User: The target is the acyl carrier protein of Proteiniclasticum sediminis.
Target sequence: MIFEKVQEVLAKELSMDKGEILLESSFEDLGIDSLDLVELVMQLEEEFDITIDEAEGLKTIKEVVDYIAAKVG
Starting antibody Fv, numbered sequentially along each chain: VH: EVQLVESGAEVKKPGASVKVSCKASGYTFTSYFIHWVRQAPGQRLEWMGWINPGSGITKYSQKFQDRVTITRDTSASTAYMELSSLRSEDTAIYYCARADKTLDSSGEPVDRYNLAYWGQGTLVTVSS VL: QSALTQPASVSGSPGQSITISCTGTSSDIGGKRGASWFQQHPGKAPKLMLYDDSKRRSGVSSRFSGSKSGNTASLTISGLQAEDEADYYCSSKLRFRMIVFGGGTKLTVL

The two are predicted to dock like this:
Amino acid sequence: MIFEKVQEVLAKELSMDKGEILLESSFEDLGIDSLDLVELVMQLEEEFDITIDEAEGLKTIKEVVDYIAAKVG
Amino acid sequence: EVQLVESGAEVKKPGASVKVSCKASGYTFTSYFIHWVRQAPGQRLEWMGWINPGSGITKYSQKFQDRVTITRDTSASTAYMELSSLRSEDTAIYYCARADKTLDSSGEPVDRYNLAYWGQGTLVTVSS
Amino acid sequence: QSALTQPASVSGSPGQSITISCTGTSSDIGGKRGASWFQQHPGKAPKLMLYDDSKRRSGVSSRFSGSKSGNTASLTISGLQAEDEADYYCSSKLRFRMIVFGGGTKLTVL
């Protein structure tokens, strides 16, 4: 559920097929630079109604999903 | 010493496909993206796309996305660019290029896609 | 993404300084990802000279300098030499590691 929603937001923002965004994907693997990541974090904060304080330490989709799960749950 | 060596020149007819190779040496092939850039005679440089050789993930320029396929063979340290449905305006030199990594403010190496290393270029001529 | 605008040609005499402009938009040159400059001699691959607006690649002469103001990046070459005669391309880094190039500028040293 959280992963699917993260995947949908990222696919839309990146203009990529959802199937290319895997749980184990790193942001570097997806071609996401630090400025891209700032923009994507803002979209995720809106989507989940949370504040993401520690984005710099998050390197993979799984880490983002786990972070959001801890915040919402 | 970082080197990118491309395959030899090609002559193709309209409607055919071409596949250019780019063999990398002198570094860890999977650690750096490979970009493809072309230049028609007397024309500007055009960015075509990149591949992350570690994952195989690609991103293409909107202009070329319907006709270009970028792949790699990690065991051969080689990237490939295939352009299909060739037209006379595809006559160009095709380059592969690799960025350097630079340090961020935290001292971590980051790929800022500053195309520091280039292949010698592959001339593809499309004529009827 | 639109190509970046450069003058078609510039010229200068040996020993002089010249500046080549590169104009884009707030989504490319005017953003925070930085501009790069390439030198290309006839029959050769492009050579990266500057990146991140003003940083010189290792081994590039200090005669080459770069700056940016708003949506315009500039390459300045001081103490012009005959070997500086080449084509010069700017580029901008875009989202998702994409790249756009300028139209190129032919520098003639008279």
Nothing here rests on measurement; structures and outcomes alike are predictions.

Writing H: and L: for the antibody's heavy and light chains and leaving target residues unprefixed, what verdict would you give H:phenylalanine 33 to lysine, L:lysine 32 to valine and L:arginine 95 to tyrosine?

Expert: Unfavourable; predicted binding drops sharply. In the parent, H:Phe33 rests against Gly31, L:Lys32 grazes Leu35, and L:Arg95 forms salt bridges with Glu13, Asp36 and Glu39. Tyrosine cannot offset that acidic cluster's charge, which may matter, but the candidate has no reliable pose to show new contacts. The starting design remains the parent.

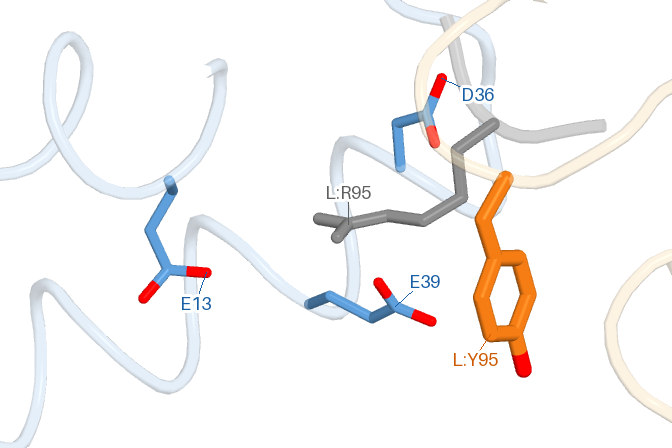
L:arginine 95 to tyrosine, overlaid on the parent's pose near Glu13, Asp36 and Glu39, with the old side chain gray, the new one orange and target residues blue. Throughout, dashed lines are the polar contacts of just the one model drawn; the description keeps to bonds found in a majority of the models.

User: Quick question: are H:tryptophan 50 to serine and L:arginine 97 to glutamine predicted to make it bind better?

Expert: No, it is predicted to bind much worse. Both original residues lie against Gly31. L:Gln97 stays there and adds a backbone hydrogen bond, and H:Ile57 reaches Leu30, but H:Ser50 loses touch. Glycine leaves the backbone exposed for a flat ring to cover, so losing tryptophan is the likelier cost.

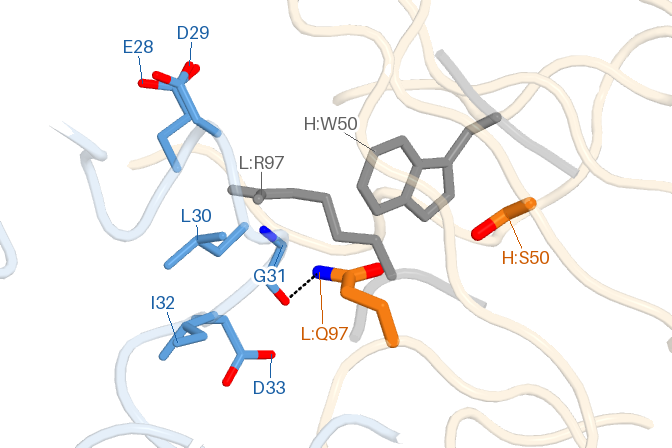
L:arginine 97 to glutamine and H:tryptophan 50 to serine, beside the target stretch from Glu28 to Asp33.

User: Tell me whether L:arginine 33 to leucine with L:phenylalanine 96 to arginine affects binding.

Expert: It seems to: modelled binding weakens greatly, and no dependable pose emerges. L:Arg33 pairs with Asp33 and Asp36 and touches Leu35. L:Phe96 nestles against Glu13, Leu14 and Asp36, its backbone hydrogen bonding to Asp36. Removing a complementary charge and putting a charge beside Leu14 could both hurt.

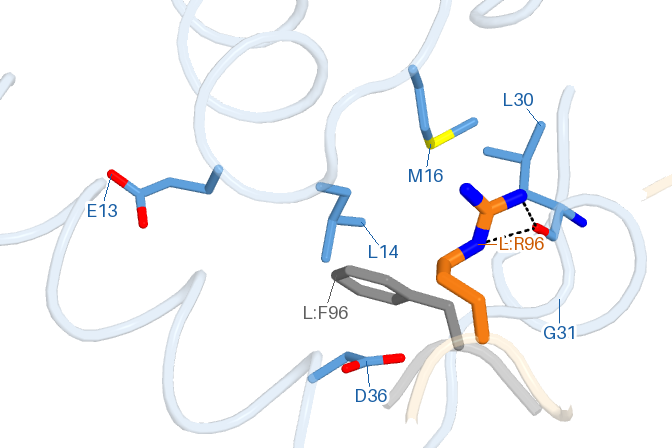
L:phenylalanine 96 to arginine, with target residues including Glu13, Leu14 and Asp36.

User: Is weaker binding predicted with H:phenylalanine 33 to arginine, H:serine 55 to lysine, H:tyrosine 113 to glutamine and L:arginine 95 to tyrosine?

Expert: Yes, weaker binding is predicted. H:Arg33 trades Gly31 for a salt bridge to Glu28 and hydrogen bonds to the Glu28 and Asp29 backbone, while H:Lys55 pairs with Asp29. However, H:Gln113 loses tyrosine's hydrogen bond to Asp33, and L:Tyr95 merely leans on Asp36. New charge pairs apparently fail to repay these losses.

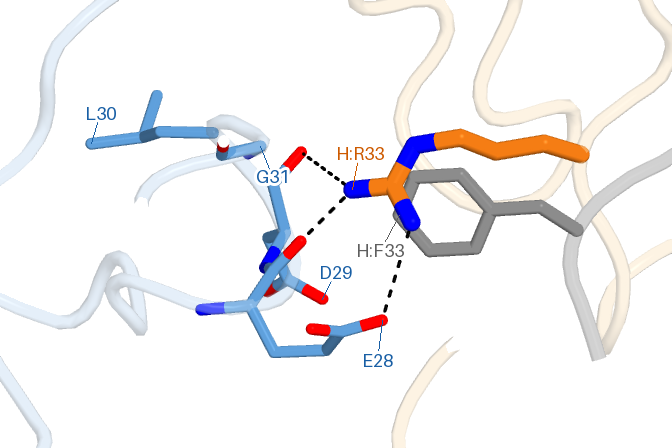
H:phenylalanine 33 to arginine, near Glu28, Asp29, Leu30 and Gly31.

User: What is your verdict on H:lysine 101 to tyrosine, H:tyrosine 113 to leucine and L:arginine 33 to phenylalanine?

Expert: Strongly unfavourable; predicted binding falls, and the pose is uncertain. The parent's residues engage Glu28, Asp33 and Asp36 through salt bridges and a hydrogen bond. Uncharged, more hydrophobic replacements probably leave those carboxylates poorly partnered.

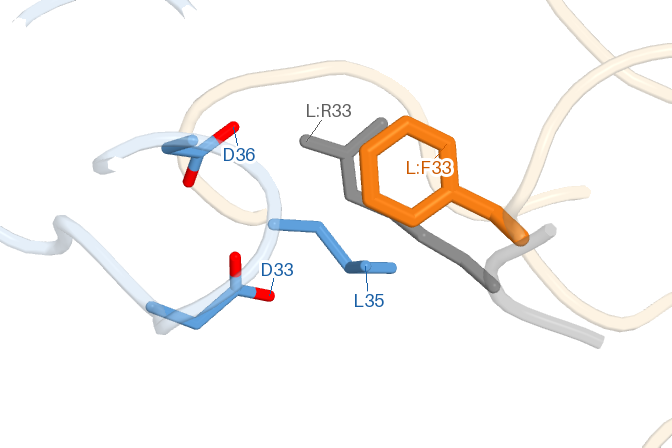
L:arginine 33 to phenylalanine, with Asp33, Leu35 and Asp36.

User: Do H:serine 55 to threonine and H:arginine 112 to tyrosine improve modelled binding?

Expert: Yes, predicted binding goes up. H:Ser55 only brushes Asp29, whereas threonine, with its extra methyl, settles against it. H:Arg112 has no lasting contact, but tyrosine lies along Glu28 and hydrogen bonds to it. Either may help, and this candidate becomes the parent.

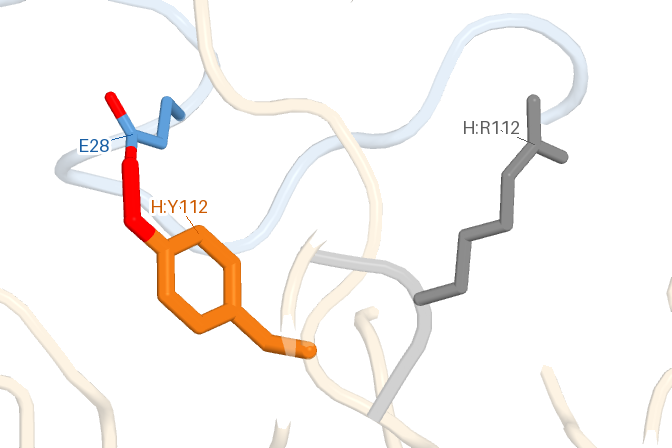
H:arginine 112 to tyrosine beside Glu28, with the earlier binder overlaid on the new pose.

User: Tell me whether H:asparagine 114 to isoleucine, L:arginine 97 to glutamine and L:isoleucine 99 to tyrosine affect binding.

Expert: They seem to: computed binding improves, and all are carried forward. The contacts do not readily explain it. Neither H:114 nor L:99 engages the target before or after, and L:Gln97 only skims Gly31, where arginine touches Gly31, Ile32 and Asp33.

Elsewhere, H:Ile57 meets Met16, H:Lys101 regains Glu28 and H:Asp111 reaches Asp33, while H:Tyr112 releases Glu28 and H:Tyr113 loses its bond to Asp33. The loops may be resettling. Glutamine's acceptance here adds suspicion that losing H:Trp50 caused the earlier drop.

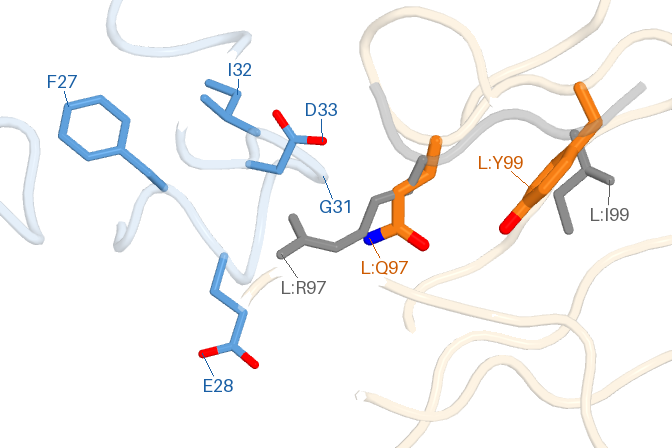
L:arginine 97 to glutamine and L:isoleucine 99 to tyrosine, with Phe27, Glu28, Gly31, Ile32 and Asp33.

User: Would one expect H:phenylalanine 33 to valine with L:arginine 95 to tyrosine to bind less well than the parent?

Expert: Yes, far weaker binding is predicted. Valine falls short of Gly31. L:Tyr95 hydrogen bonds to Glu39, probably a poor exchange for salt bridges to Glu13 and Glu39. H:Tyr113 also loses the bond it makes to Glu28 in this parent, and H:Asp111 sits close to the like-charged Asp33.

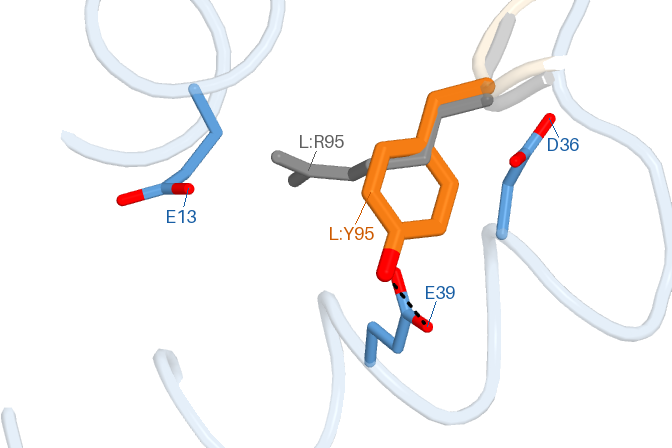
L:arginine 95 to tyrosine, facing Glu13, Asp36 and Glu39.

User: How would you judge H:phenylalanine 33 to threonine, H:lysine 59 to serine, H:lysine 101 to asparagine and L:lysine 93 to asparagine?

Expert: Unfavourable; predicted binding goes far down. None of the shorter replacements holds on to the target. Gone are the ring on Gly31, H:Lys59's hydrogen bond to the Leu14 backbone, and the salt bridges from H:Lys101 to Glu28 and L:Lys93 to Asp33. The blame cannot be divided among them.

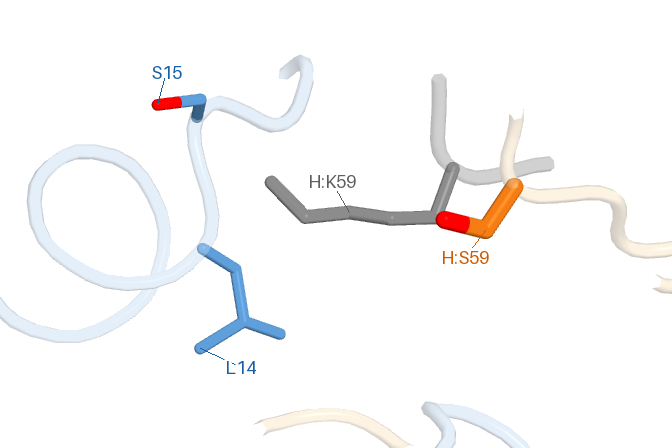
H:lysine 59 to serine, near Leu14 and Ser15.

User: Is H:phenylalanine 33 to glutamate with L:glutamine 97 to arginine expected to make it bind better?

Expert: No, it is predicted to bind much worse. The restored arginine touches Gly31 and hydrogen bonds to the Glu28 backbone, but H:Glu33 loses Gly31, and neighbouring contacts lapse, including H:Asn52's bond to Asp29. A negative charge probably suits this acidic loop poorly.

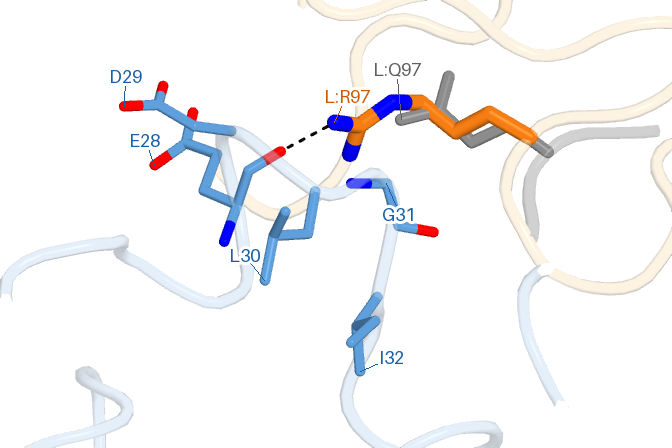
L:glutamine 97 to arginine, alongside the target stretch from Glu28 to Ile32.

User: Tell me whether H:phenylalanine 33 to serine with L:lysine 93 to arginine changes binding.

Expert: It seems to: predicted binding weakens. L:Arg93 preserves the salt bridge to Asp33 and fits more closely against it, while H:Ser33 leaves Gly31. Since the light-chain mutation is conservative, the missing ring is the more plausible cause.

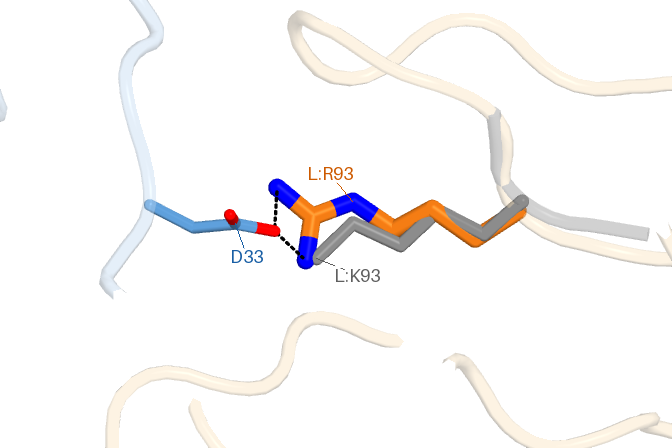
L:lysine 93 to arginine, next to Asp33.

User: Would one anticipate lower predicted binding from H:lysine 59 to serine, L:arginine 33 to valine and L:arginine 95 to tyrosine?

Expert: Yes, a loss is predicted. H:Ser59 now hydrogen bonds to the Leu14 and Ser15 backbone, L:Val33 still touches Leu35, and L:Tyr95 lies against Leu35, Asp36 and Glu39. But the arginines' salt bridges to Glu13, Asp33, Asp36 and Glu39 vanish, and H:Trp50 shifts from Gly31 to Met16. Shape contact apparently cannot replace charge pairing here.

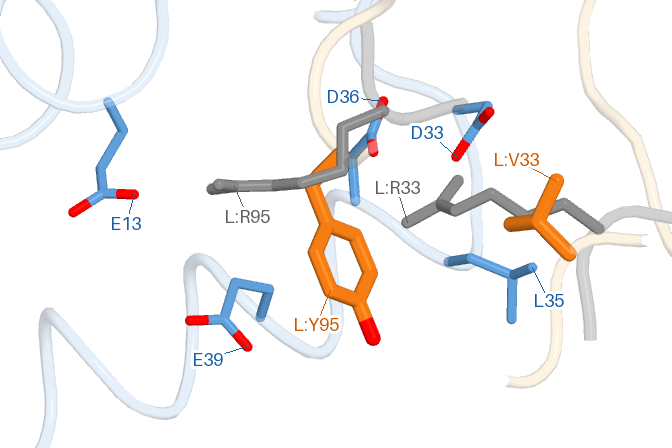
L:arginine 95 to tyrosine and L:arginine 33 to valine, with Glu13, Asp33, Leu35, Asp36 and Glu39.

User: What verdict would you give H:phenylalanine 33 to leucine, H:threonine 55 to tyrosine, H:lysine 101 to isoleucine and L:lysine 32 to leucine?

Expert: Unfavourable; modelled binding declines steeply. H:Tyr55 and L:Leu32 retain their predecessors' contacts with Asp29 and Leu35. H:Leu33 misses Gly31, though, suggesting hydrophobicity alone is insufficient there, and H:Ile101 hardly reaches Glu28, where lysine forms a salt bridge.

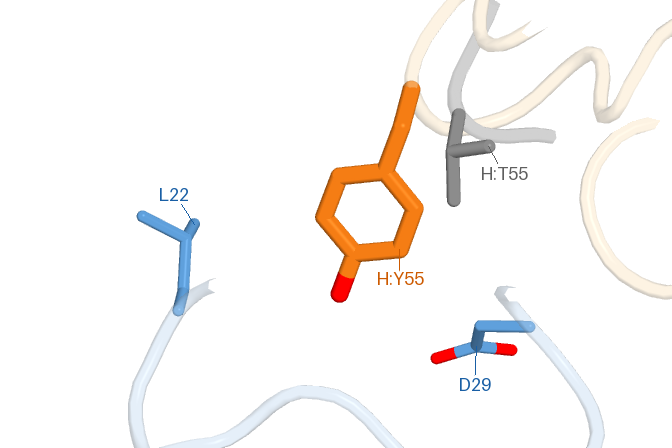
H:threonine 55 to tyrosine, with Leu22 and Asp29.

User: Do H:tyrosine 32 to asparagine, H:valine 110 to methionine, H:aspartate 111 to tryptophan and L:lysine 93 to alanine help computed binding?

Expert: Yes, predicted binding rises, making this the parent. H:Met110 reaches the hydrophobic Leu35, which valine does not. H:Trp111 covers Asp33 and Ser34 and hydrogen bonds to Ser34 through its backbone. Aspartate also bonds to Ser34, but places a negative charge beside Asp33, so replacing it may relieve repulsion.

H:Tyr112 and H:Tyr113 close in on Asp33 too. L:Ala93 gives up its salt bridge there, and H:32 stays out of contact. No single mutation can take the credit.

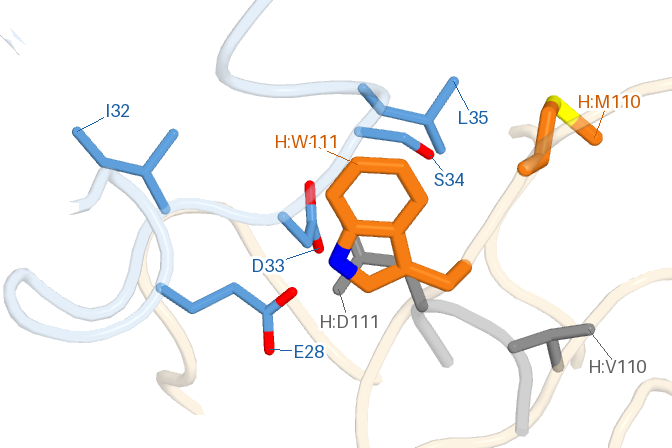
H:aspartate 111 to tryptophan and H:valine 110 to methionine, with Glu28 and the stretch from Ile32 to Leu35.

User: Tell me whether H:tyrosine 112 to threonine with L:arginine 33 to asparagine affects binding.

Expert: It seems to: computed binding weakens. H:Thr112 swaps ring contact with Asp33 for a hydrogen bond. L:Asn33 just brushes Asp33 and Leu35, losing arginine's salt bridges to Asp33 and Asp36, which is probably the greater cost.

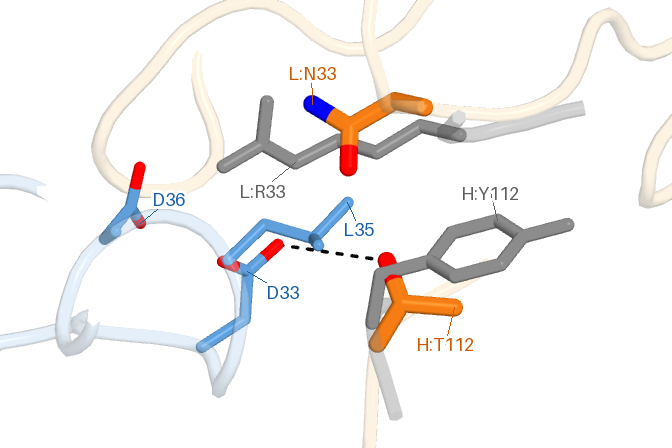
L:arginine 33 to asparagine and H:tyrosine 112 to threonine, with Asp33, Leu35 and Asp36.

User: Which design is best overall, and what does this target want?

Expert: The current parent, with a confidently modelled interface and predicted binding far above the start. It carries H:Asn32, H:Thr55, H:Met110, H:Trp111, H:Tyr112, H:Ile114, L:Ala93, L:Gln97 and L:Tyr99.

Final sequence: VH: EVQLVESGAEVKKPGASVKVSCKASGYTFTSNFIHWVRQAPGQRLEWMGWINPGTGITKYSQKFQDRVTITRDTSASTAYMELSSLRSEDTAIYYCARADKTLDSSGEPMWYYILAYWGQGTLVTVSS VL: QSALTQPASVSGSPGQSITISCTGTSSDIGGKRGASWFQQHPGKAPKLMLYDDSKRRSGVSSRFSGSKSGNTASLTISGLQAEDEADYYCSSALRFQMYVFGGGTKLTVL

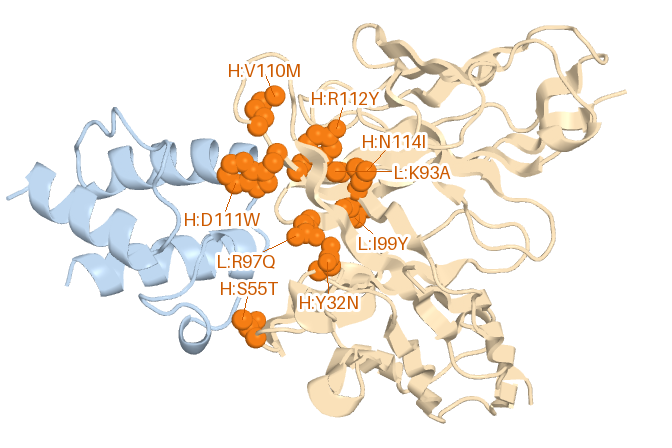
The whole final complex, with the target pale blue, the binder pale orange and side chains that differ from the start as orange spheres.

Because mutations always come in groups, each position's role is an inference. The predictions favour long, positive side chains aimed at the target's acids: L:Arg95 at Glu13 and Glu39, L:Arg33 at Asp33 and Asp36, and H:Lys101 at Glu28. Charge is not needed everywhere, since candidates losing it at H:112, L:93 and L:97 improve.

They also favour aromatic rings, with H:Phe33 and H:Trp50 over the Gly31 loop and L:Phe96 against Leu14 and Ile32. Large side chains at H:110 to H:113 cover Asp33, Ser34 and Leu35, while H:Asn52 and H:Lys59 hydrogen bond to exposed backbone and H:Thr55 sits against Asp29.

Avoid replacing H:Phe33, L:Arg33, L:Arg95 or H:Lys101, as every candidate doing so is predicted to bind worse. Be wary, too, of giving up H:Trp50 or L:Phe96, and of placing acidic side chains against this already acidic surface.